Mutations in a minibinder designed against bacterial ribosomal protein uS10

The starting design is a 92-residue minibinder that rests its first helix and first strand against the bacterial small ribosomal subunit protein uS10. All structures and binding effects described here are computed, not measured.

Target sequence: MMQQNIRIRLKAFDHRTLDLSAKEIVSTAKRTGATVIGPVPLPTRIEKFTVNRSPHVDKKSREQFEIRTFKRVLDIVQPTPQTVDALMKLDLSAGVDVQIQVLG

Starting design: SEEEFFERIFEALLEVVEEGKIVKRRLILPYVSEESLRILKRLARKYSRRAGRRVRRLEYRAEERGRTYLVYITFLDRRGRPAELTIIFKPQ

Predicted structure:
């Protein structure tokens, strides 16, 4: 485990909380003695949908909504046993999805 | 060792729930073995006993989806706030 790199993927609907969480993960990993590459932005996922607000189909009554999912990735090089332990303990903002992948 | 690795994770989750924090984590591992699953089951029993009255409930559930195995570990504090971990064993 100690020799295998860790890739962390973060997703959120709010880019500000996402970037704050990424900074906290980087700081935590560095405190445990690991080296961090990134965070790097990944393409934002944009999901669009259209709803009619009236029973009549009318161009002016149609609304388009977007859901944007912001994404970041970072790699932790030479993680220590304390690195994974600390990542499990982090109190990150609600709405941030954290995926921890051990690369092998 | 693998057992030491998983034990540190259980310790971390117990600490999180004792502090009243709410966390949700997914951990993806590039292998699966019967030994890995036995270790996790053994640790779930150990930490269920050790958590005792400080934790309202430890829940453990495992399921298989094709070649992927998922293990769900949830510690609930006395107020019902969860520390959740999903371990995903994804062999090559």
């Amino acid at each position: 485990m100690m020799q295998q790199n860790i890739r962390i993927r973060l997703k959120a609907f709010d880019h500000r909380t996402l970037d704050l969480s990424a900074k906290e993960i980087v700081s935590t990993a560095k405190r445990t003695g690991a080296t961090v590459i990134g965070p790097v932005p990944l393409p934002t996922r944009i999901e669009k949908f259209t709803v009619n607000r009236s029973p009549h189909v009318d161009k002016k009554s149609r609304e388009q909504f977007e859901i944007r999912t912001f994404k970041r990735v970072l790699d932790i090089v030479q993680p220590t046993p304390q690195t994974v332990d600390a990542l499990m303990k982090l109190d990150l903002s609600a709405g941030v999805d954290v995926q921890i992948q051990v690369l092998g | 060792s693998e057992e030491e690795f998983f034990e540190r994770i259980f310790e971390a989750l117990l600490e999180v729930v004792e502090e009243g924090k709410i966390v949700k984590r997914r951990l993806i591992l590039p292998y699966v073995s019967e030994e890995s699953l036995r270790i996790l089951k053994r640790l779930a029993r150990k930490y269920s006993r050790r958590a005792g009255r400080r934790v309202r409930r430890l829940e453990y559930r495992a399921e298989e989806r094709g070649r992927t195995y998922l293990v769900y570990i949830t510690f609930l504090d006395r107020r019902g706030r969860p520390a959740e971990l999903t371990i995903i064993f994804k062999p090559q």

The binder's first helix lies along a target helix bearing P81, V84, M88 and K89. Its first strand pairs with the target strand around I100 and V102, while binder R25 hydrogen-bonds to the backbone of target L87 and L90. Mutations always refer to the binder, and each design is built on and compared with the current lead, initially the starting design.

The first design carries E15D/P30R. Helix residue E15 forms a salt bridge with target K89, and P30, just past the first strand, touches target V102 and G104. The pair is a large predicted loss for binding. No reliable complex emerges. The shorter aspartate may reach K89 poorly, or arginine may disturb a loop that proline held in shape.

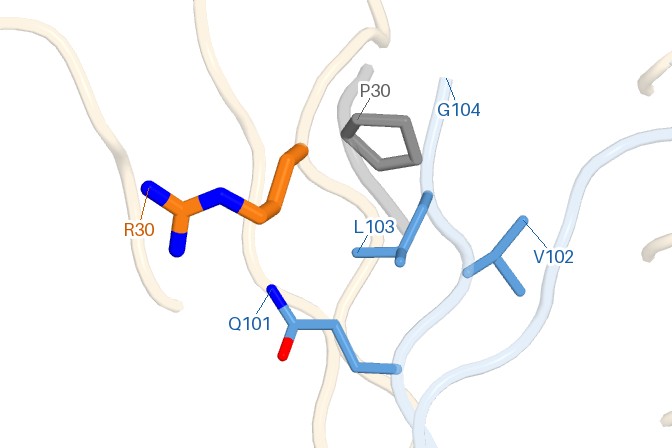
P30R beside target V102 and G104, with the old side chain gray, the new one orange and target residues blue. Dashes in these pictures mark polar contacts in a single prediction; the text counts only contacts that most of the models share.

In R8L/E15K, both mutations fall in the first helix, where R8 contacts target P81 and E15 pairs with target K89. The variant is predicted to bind more strongly than the current lead and replaces it. L8 reaches target V84 as well as P81, and binder A12 gains target M88, although binder I9 loses V84 and binder L27 and L85 lose M88. K15 sits near the like charge of K89, so leucine's fit to a nonpolar patch is the likelier source of the gain.

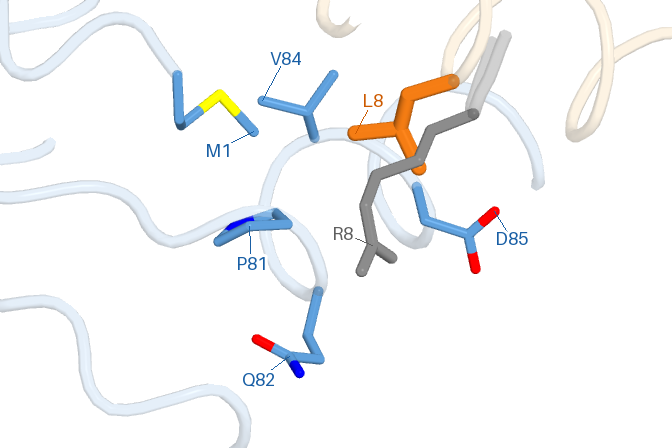
R8L with target P81, V84 and D85.

A12L/L27F enlarges A12, which faces target D85, M88 and K89, and strand residue L27, which touches target I100. The variant is expected to fall far short of the current lead in binding. It has no dependable pose, perhaps because added bulk pushes the proteins apart.

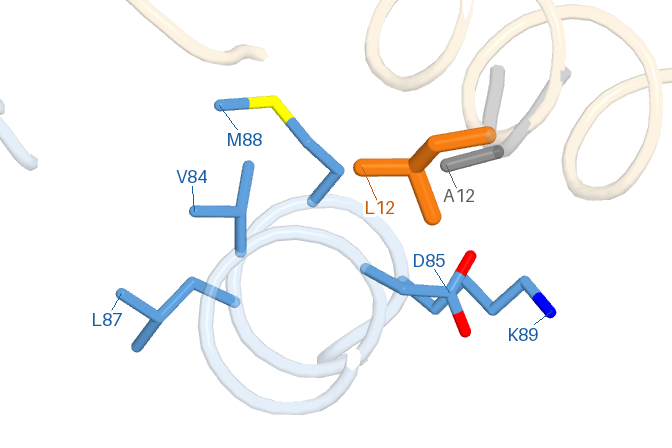
A12L, overlaid on the earlier pose, with target D85, M88 and K89.

K15R/R26V/S36A changes K15, beside target K89; R26, which forms a salt bridge with target D97; and S36, a second-helix residue without steady target contact. The predicted outcome is a gain of affinity, and this becomes the current lead. R15 stays against K89 and A36 stays out of contact. V26 gives up the salt bridge, keeps the backbone hydrogen bond to target I100 and touches target Q99. Valine's preference for strands may help, though its effect is not isolated.

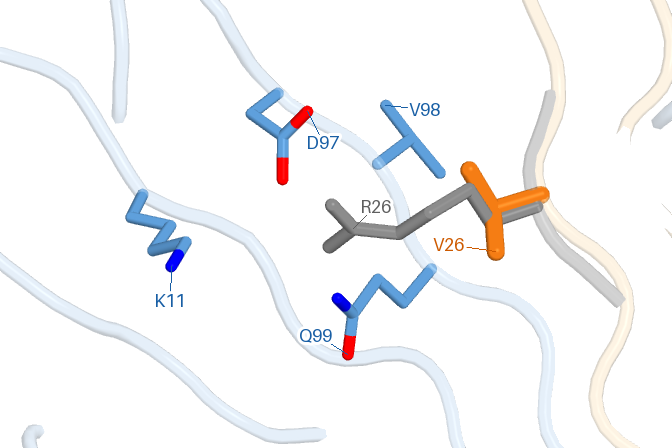
R26V with target D97, V98 and Q99.

E2R/F5A alters the start of the first helix, where E2 touches target M1 and F5 touches target M1, M2 and V84. The combination makes for a much worse predicted binder. Its placement is uncertain, plausibly because alanine cannot fill the space left by the aromatic ring.

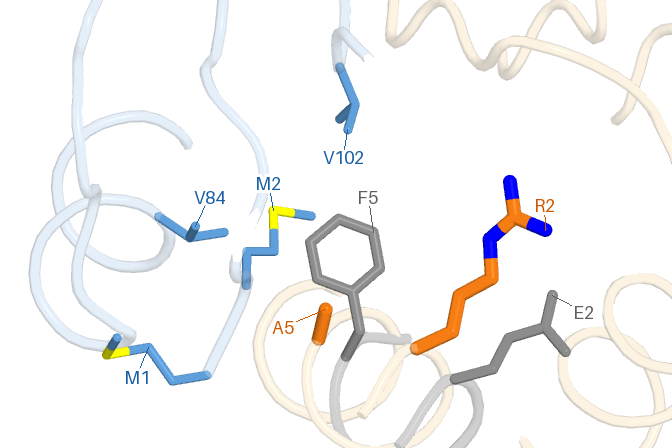
F5A and E2R with target M1, M2 and V84.

F5L/A12V/R25L again changes F5, along with A12, against target M88 and K89, and R25, which bonds to the target backbone and lies against M88. This is a large predicted loss for binding. The model finds no convincing arrangement. Leucine cannot supply arginine's side-chain hydrogen bonds, but either helix mutation could also contribute.

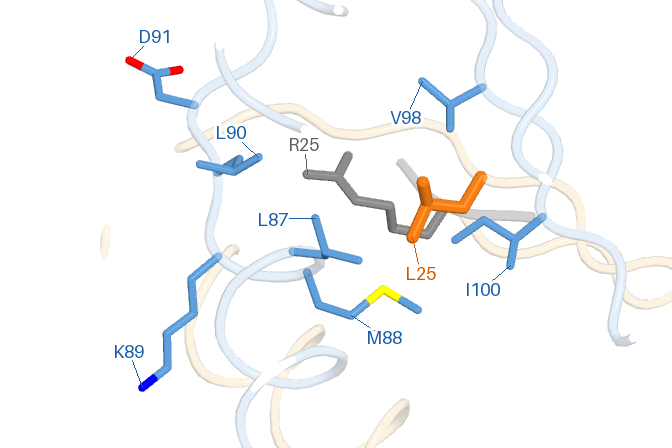
R25L with target L87, M88 and L90.

E2R/L29T replaces E2, next to target M1, and strand residue L29, against target V102. The variant is predicted to bind far less strongly than the current lead. No pose is trustworthy. Threonine offers V102 less nonpolar surface, although E2R, shared with an earlier failure, may be responsible.

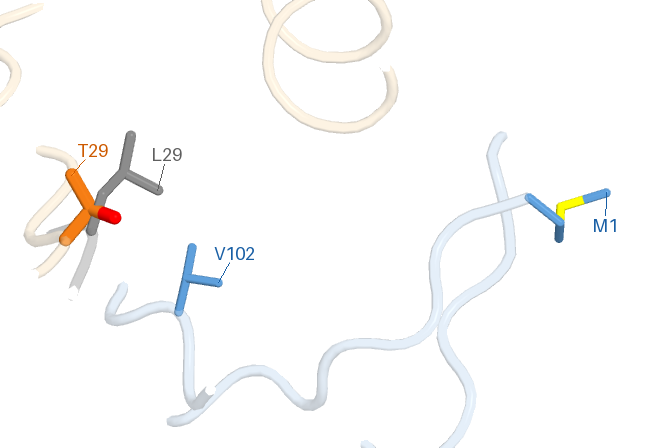
L29T with target M1 and V102.

R15Q/E64R changes R15, whose positive charge lies near target K89, and E64, a second-strand residue with no lasting target contact. The variant is expected to surpass the current lead in binding and is carried forward. Q15 hydrogen-bonds to K89, while R64 makes no steady contact. Exchanging repulsion for a hydrogen bond is the probable benefit, though an indirect effect of R64 is possible.

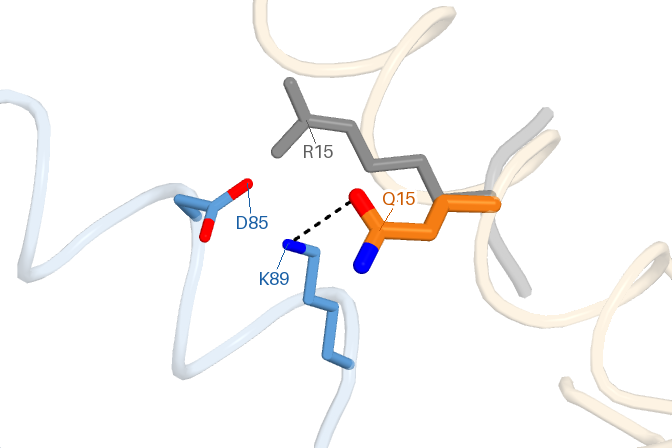
R15Q with target D85 and K89.

Q15L/R25N replaces the side chains that hydrogen-bond to target K89 and to the backbone of target L87 and L90. The predicted outcome is a large loss of affinity. The complex is poorly defined. Leucine has no polar group for K89, and asparagine is probably too short to stand in for arginine.

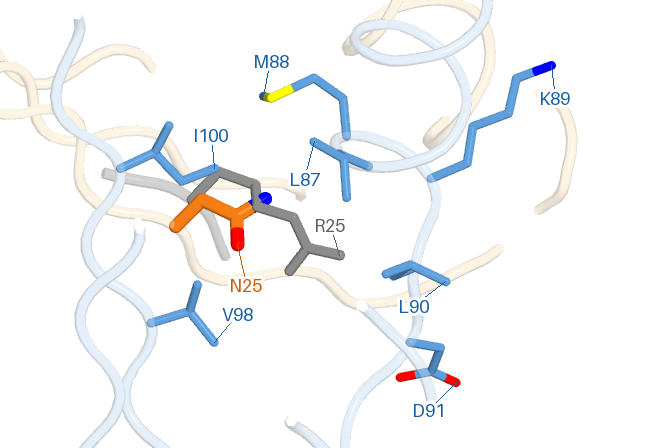
R25N with target L87, M88 and L90.

F5A/R25W changes F5, now against target M2 and V84, and R25, still bonded to the target backbone. Together they make for a much worse predicted binder. No credible pose results. Alanine removes nonpolar surface, and tryptophan is unlikely to reproduce arginine's hydrogen bonds.

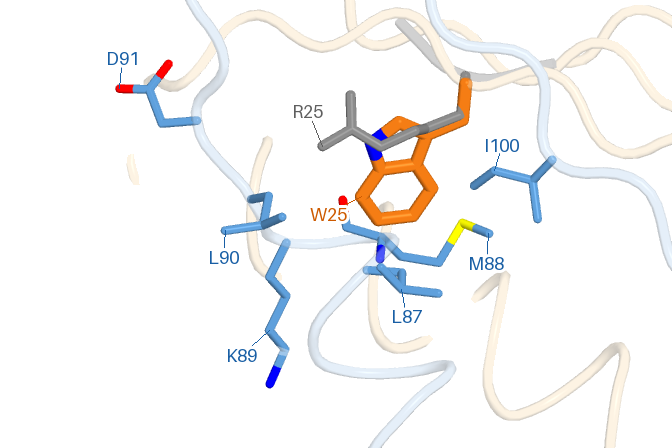
R25W, overlaid on the earlier pose, with target L87, M88 and L90.

E4D/V23T changes helix residue E4, which has no steady target contact, and strand residue V23, which only grazes target M88. The pair is predicted to be roughly binding-neutral, and the current lead stays. D4 and T23 behave like their predecessors, suggesting that these peripheral positions tolerate conservative changes.

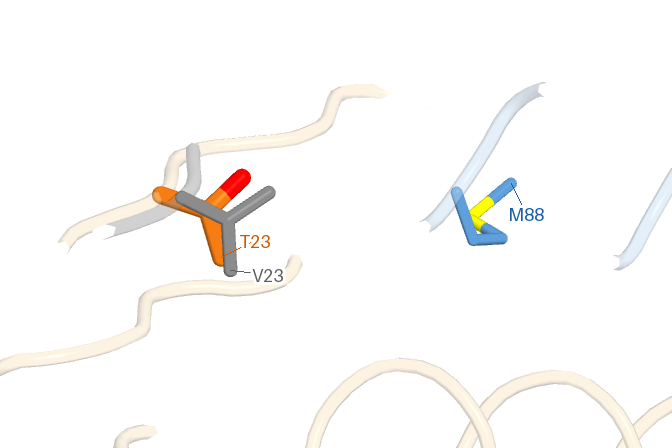
V23T with target M88.

A12T/V16N alters A12, against target D85, M88 and K89, and V16, against target K89. The variant is predicted to bind far less strongly than the current lead. T12 retains M88 and K89 but loses D85, N16 only brushes M88 and K89, and binder L8 loses target P81 and V84. The branched threonine or polar asparagine may unseat the helix.

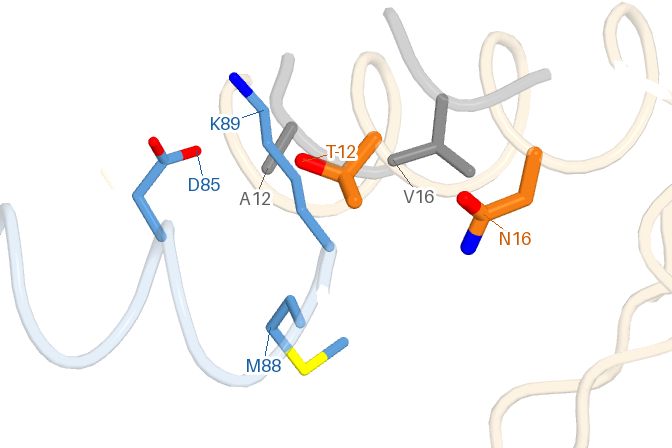
A12T and V16N with target D85, M88 and K89.

L8R/A12L restores arginine in place of L8, which touches target P81, V84 and D85, and enlarges A12, against the target helix. The variant is expected to fall far short of the current lead in binding. R8 forms a salt bridge with D85 but leaves P81 and V84. L12 keeps alanine's partners and binder L85 regains target M88, yet binder F5 loses V84 and Q15 loses its hydrogen bond to target K89. The salt bridge apparently cannot compensate for a shifted helix.

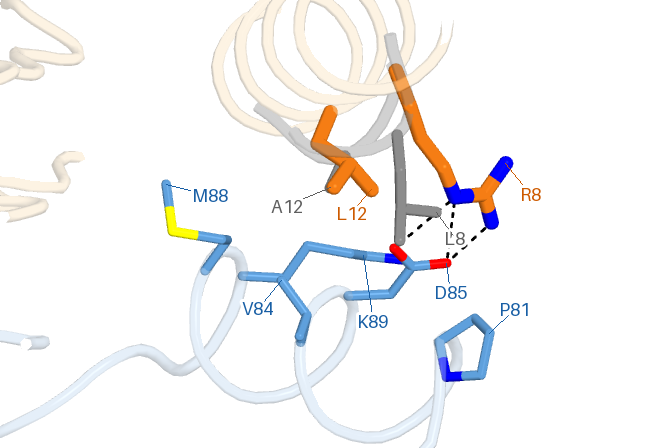
A12L and L8R with target P81, V84, D85, M88 and K89.

I9V/I28P shortens helix residue I9, against target V84 and M88, and replaces I28, which touches target Q99 and Q101 and makes backbone hydrogen bonds with I100 and V102. The predicted outcome is a large loss of affinity. No reliable pose is found. Proline lacks a backbone NH and probably breaks the strand pairing, obscuring any effect of I9V.

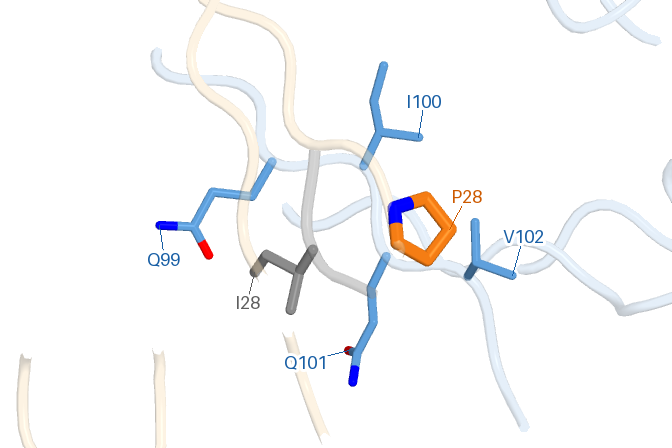
I28P, overlaid on the earlier pose, with target Q99 through V102.

R25W/L27R changes the first strand at R25, bonded to target L87 and L90, and L27, against target I100. This makes for a much worse predicted binder. Docking is uncertain. Besides losing R25, the design would place a charge in nonpolar surroundings.

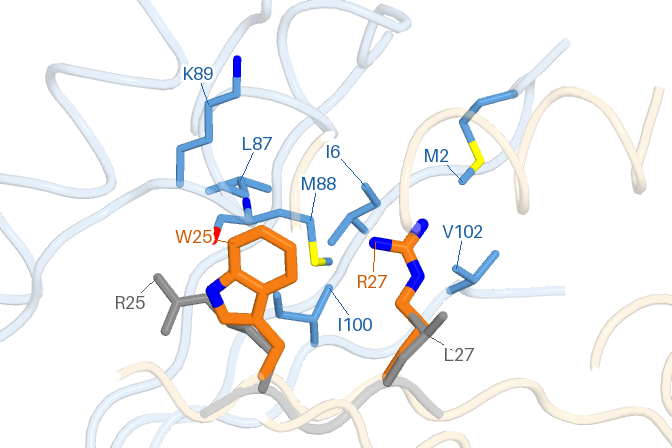
R25W and L27R, overlaid on the earlier pose, with target L87, M88 and I100.

L8A/R25Q trims L8, on the target patch around P81 and V84, and R25, at the end of the target helix. The pair is a large predicted loss for binding. No well-defined complex forms. Alanine covers less of the patch, and glutamine, though polar, lacks arginine's reach and charge.

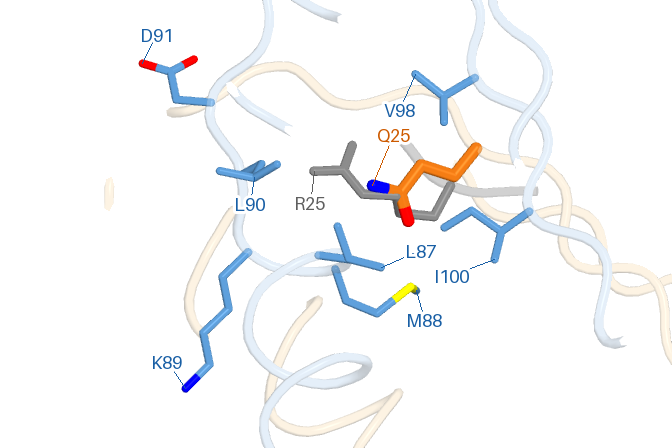
R25Q with target L87, M88 and L90.

L8F/A12Y introduces aromatic rings at L8 and A12, which together span the target helix from P81 to K89. The variant is predicted to bind far less strongly than the current lead. It finds no dependable placement, probably because the closely set helices leave too little room, especially at position 12.

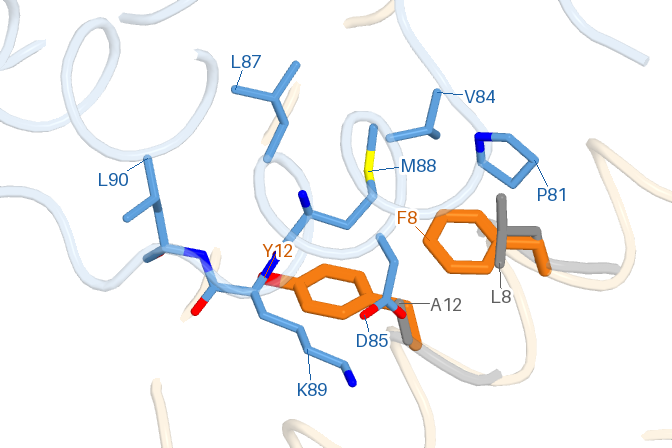
L8F and A12Y, overlaid on the earlier pose, with target V84, D85, M88 and K89.

I28W/Q92T changes I28, beside target Q99 and Q101, and the binder's terminal Q92, which brushes target G104. The variant is expected to fall short of the current lead in binding, though less drastically than the other losses. W28 keeps the backbone hydrogen bonds and Q101 but loses Q99, and T92 has no steady contact. Preserved strand pairing may limit the damage.

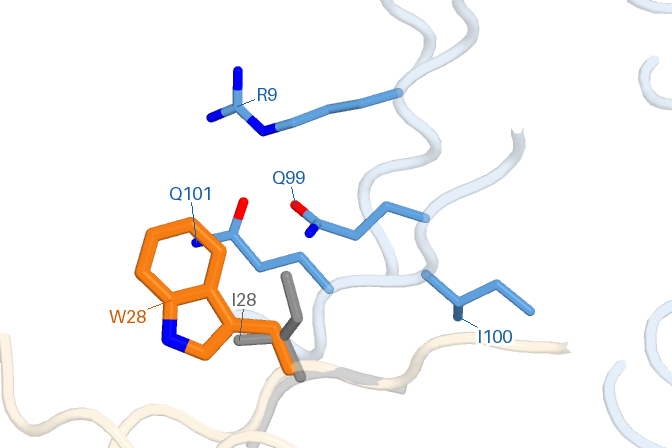
I28W with target Q99, I100 and Q101.

The best design overall is the current lead, R8L/E15Q/R26V/S36A/E64R relative to the start. It is predicted to bind far better than the starting design, with a confidently modelled interface.

Final design: SEEEFFELIFEALLQVVEEGKIVKRVLILPYVSEEALRILKRLARKYSRRAGRRVRRLEYRAERRGRTYLVYITFLDRRGRPAELTIIFKPQ

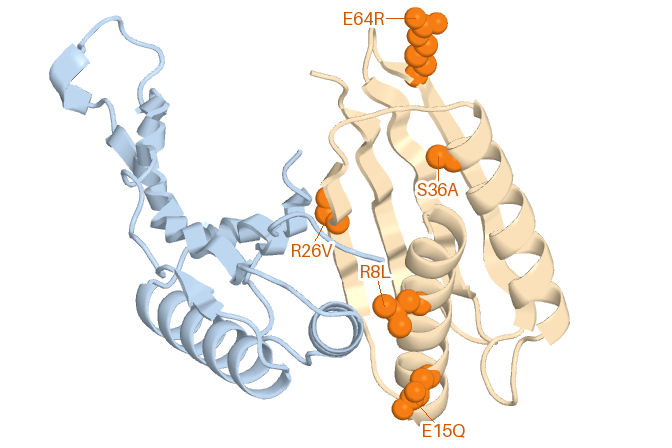
The final complex, with the target pale blue, the binder pale orange and side chains that differ from the start as orange spheres.

Since every design combines mutations, preferences at single positions remain inferences. On the binder's helix, the predictions favor nonpolar F5, L8 and I9 over the target surface formed by M2, P81, V84 and M88, a small alanine at position 12, and V16 with a neutral, hydrogen-bonding Q15 beside target K89. On its strand, they favor arginine at position 25 for the backbone of target L87 and L90, branched V26 and I28 with intact backbone pairing to target I100 and V102, and nonpolar L27, L29 and P30 along that same stretch. They disfavor replacing R25, enlarging A12, shrinking F5, introducing proline or charge into the middle of the paired strand, and trading the nonpolar contacts of L8 for a salt bridge.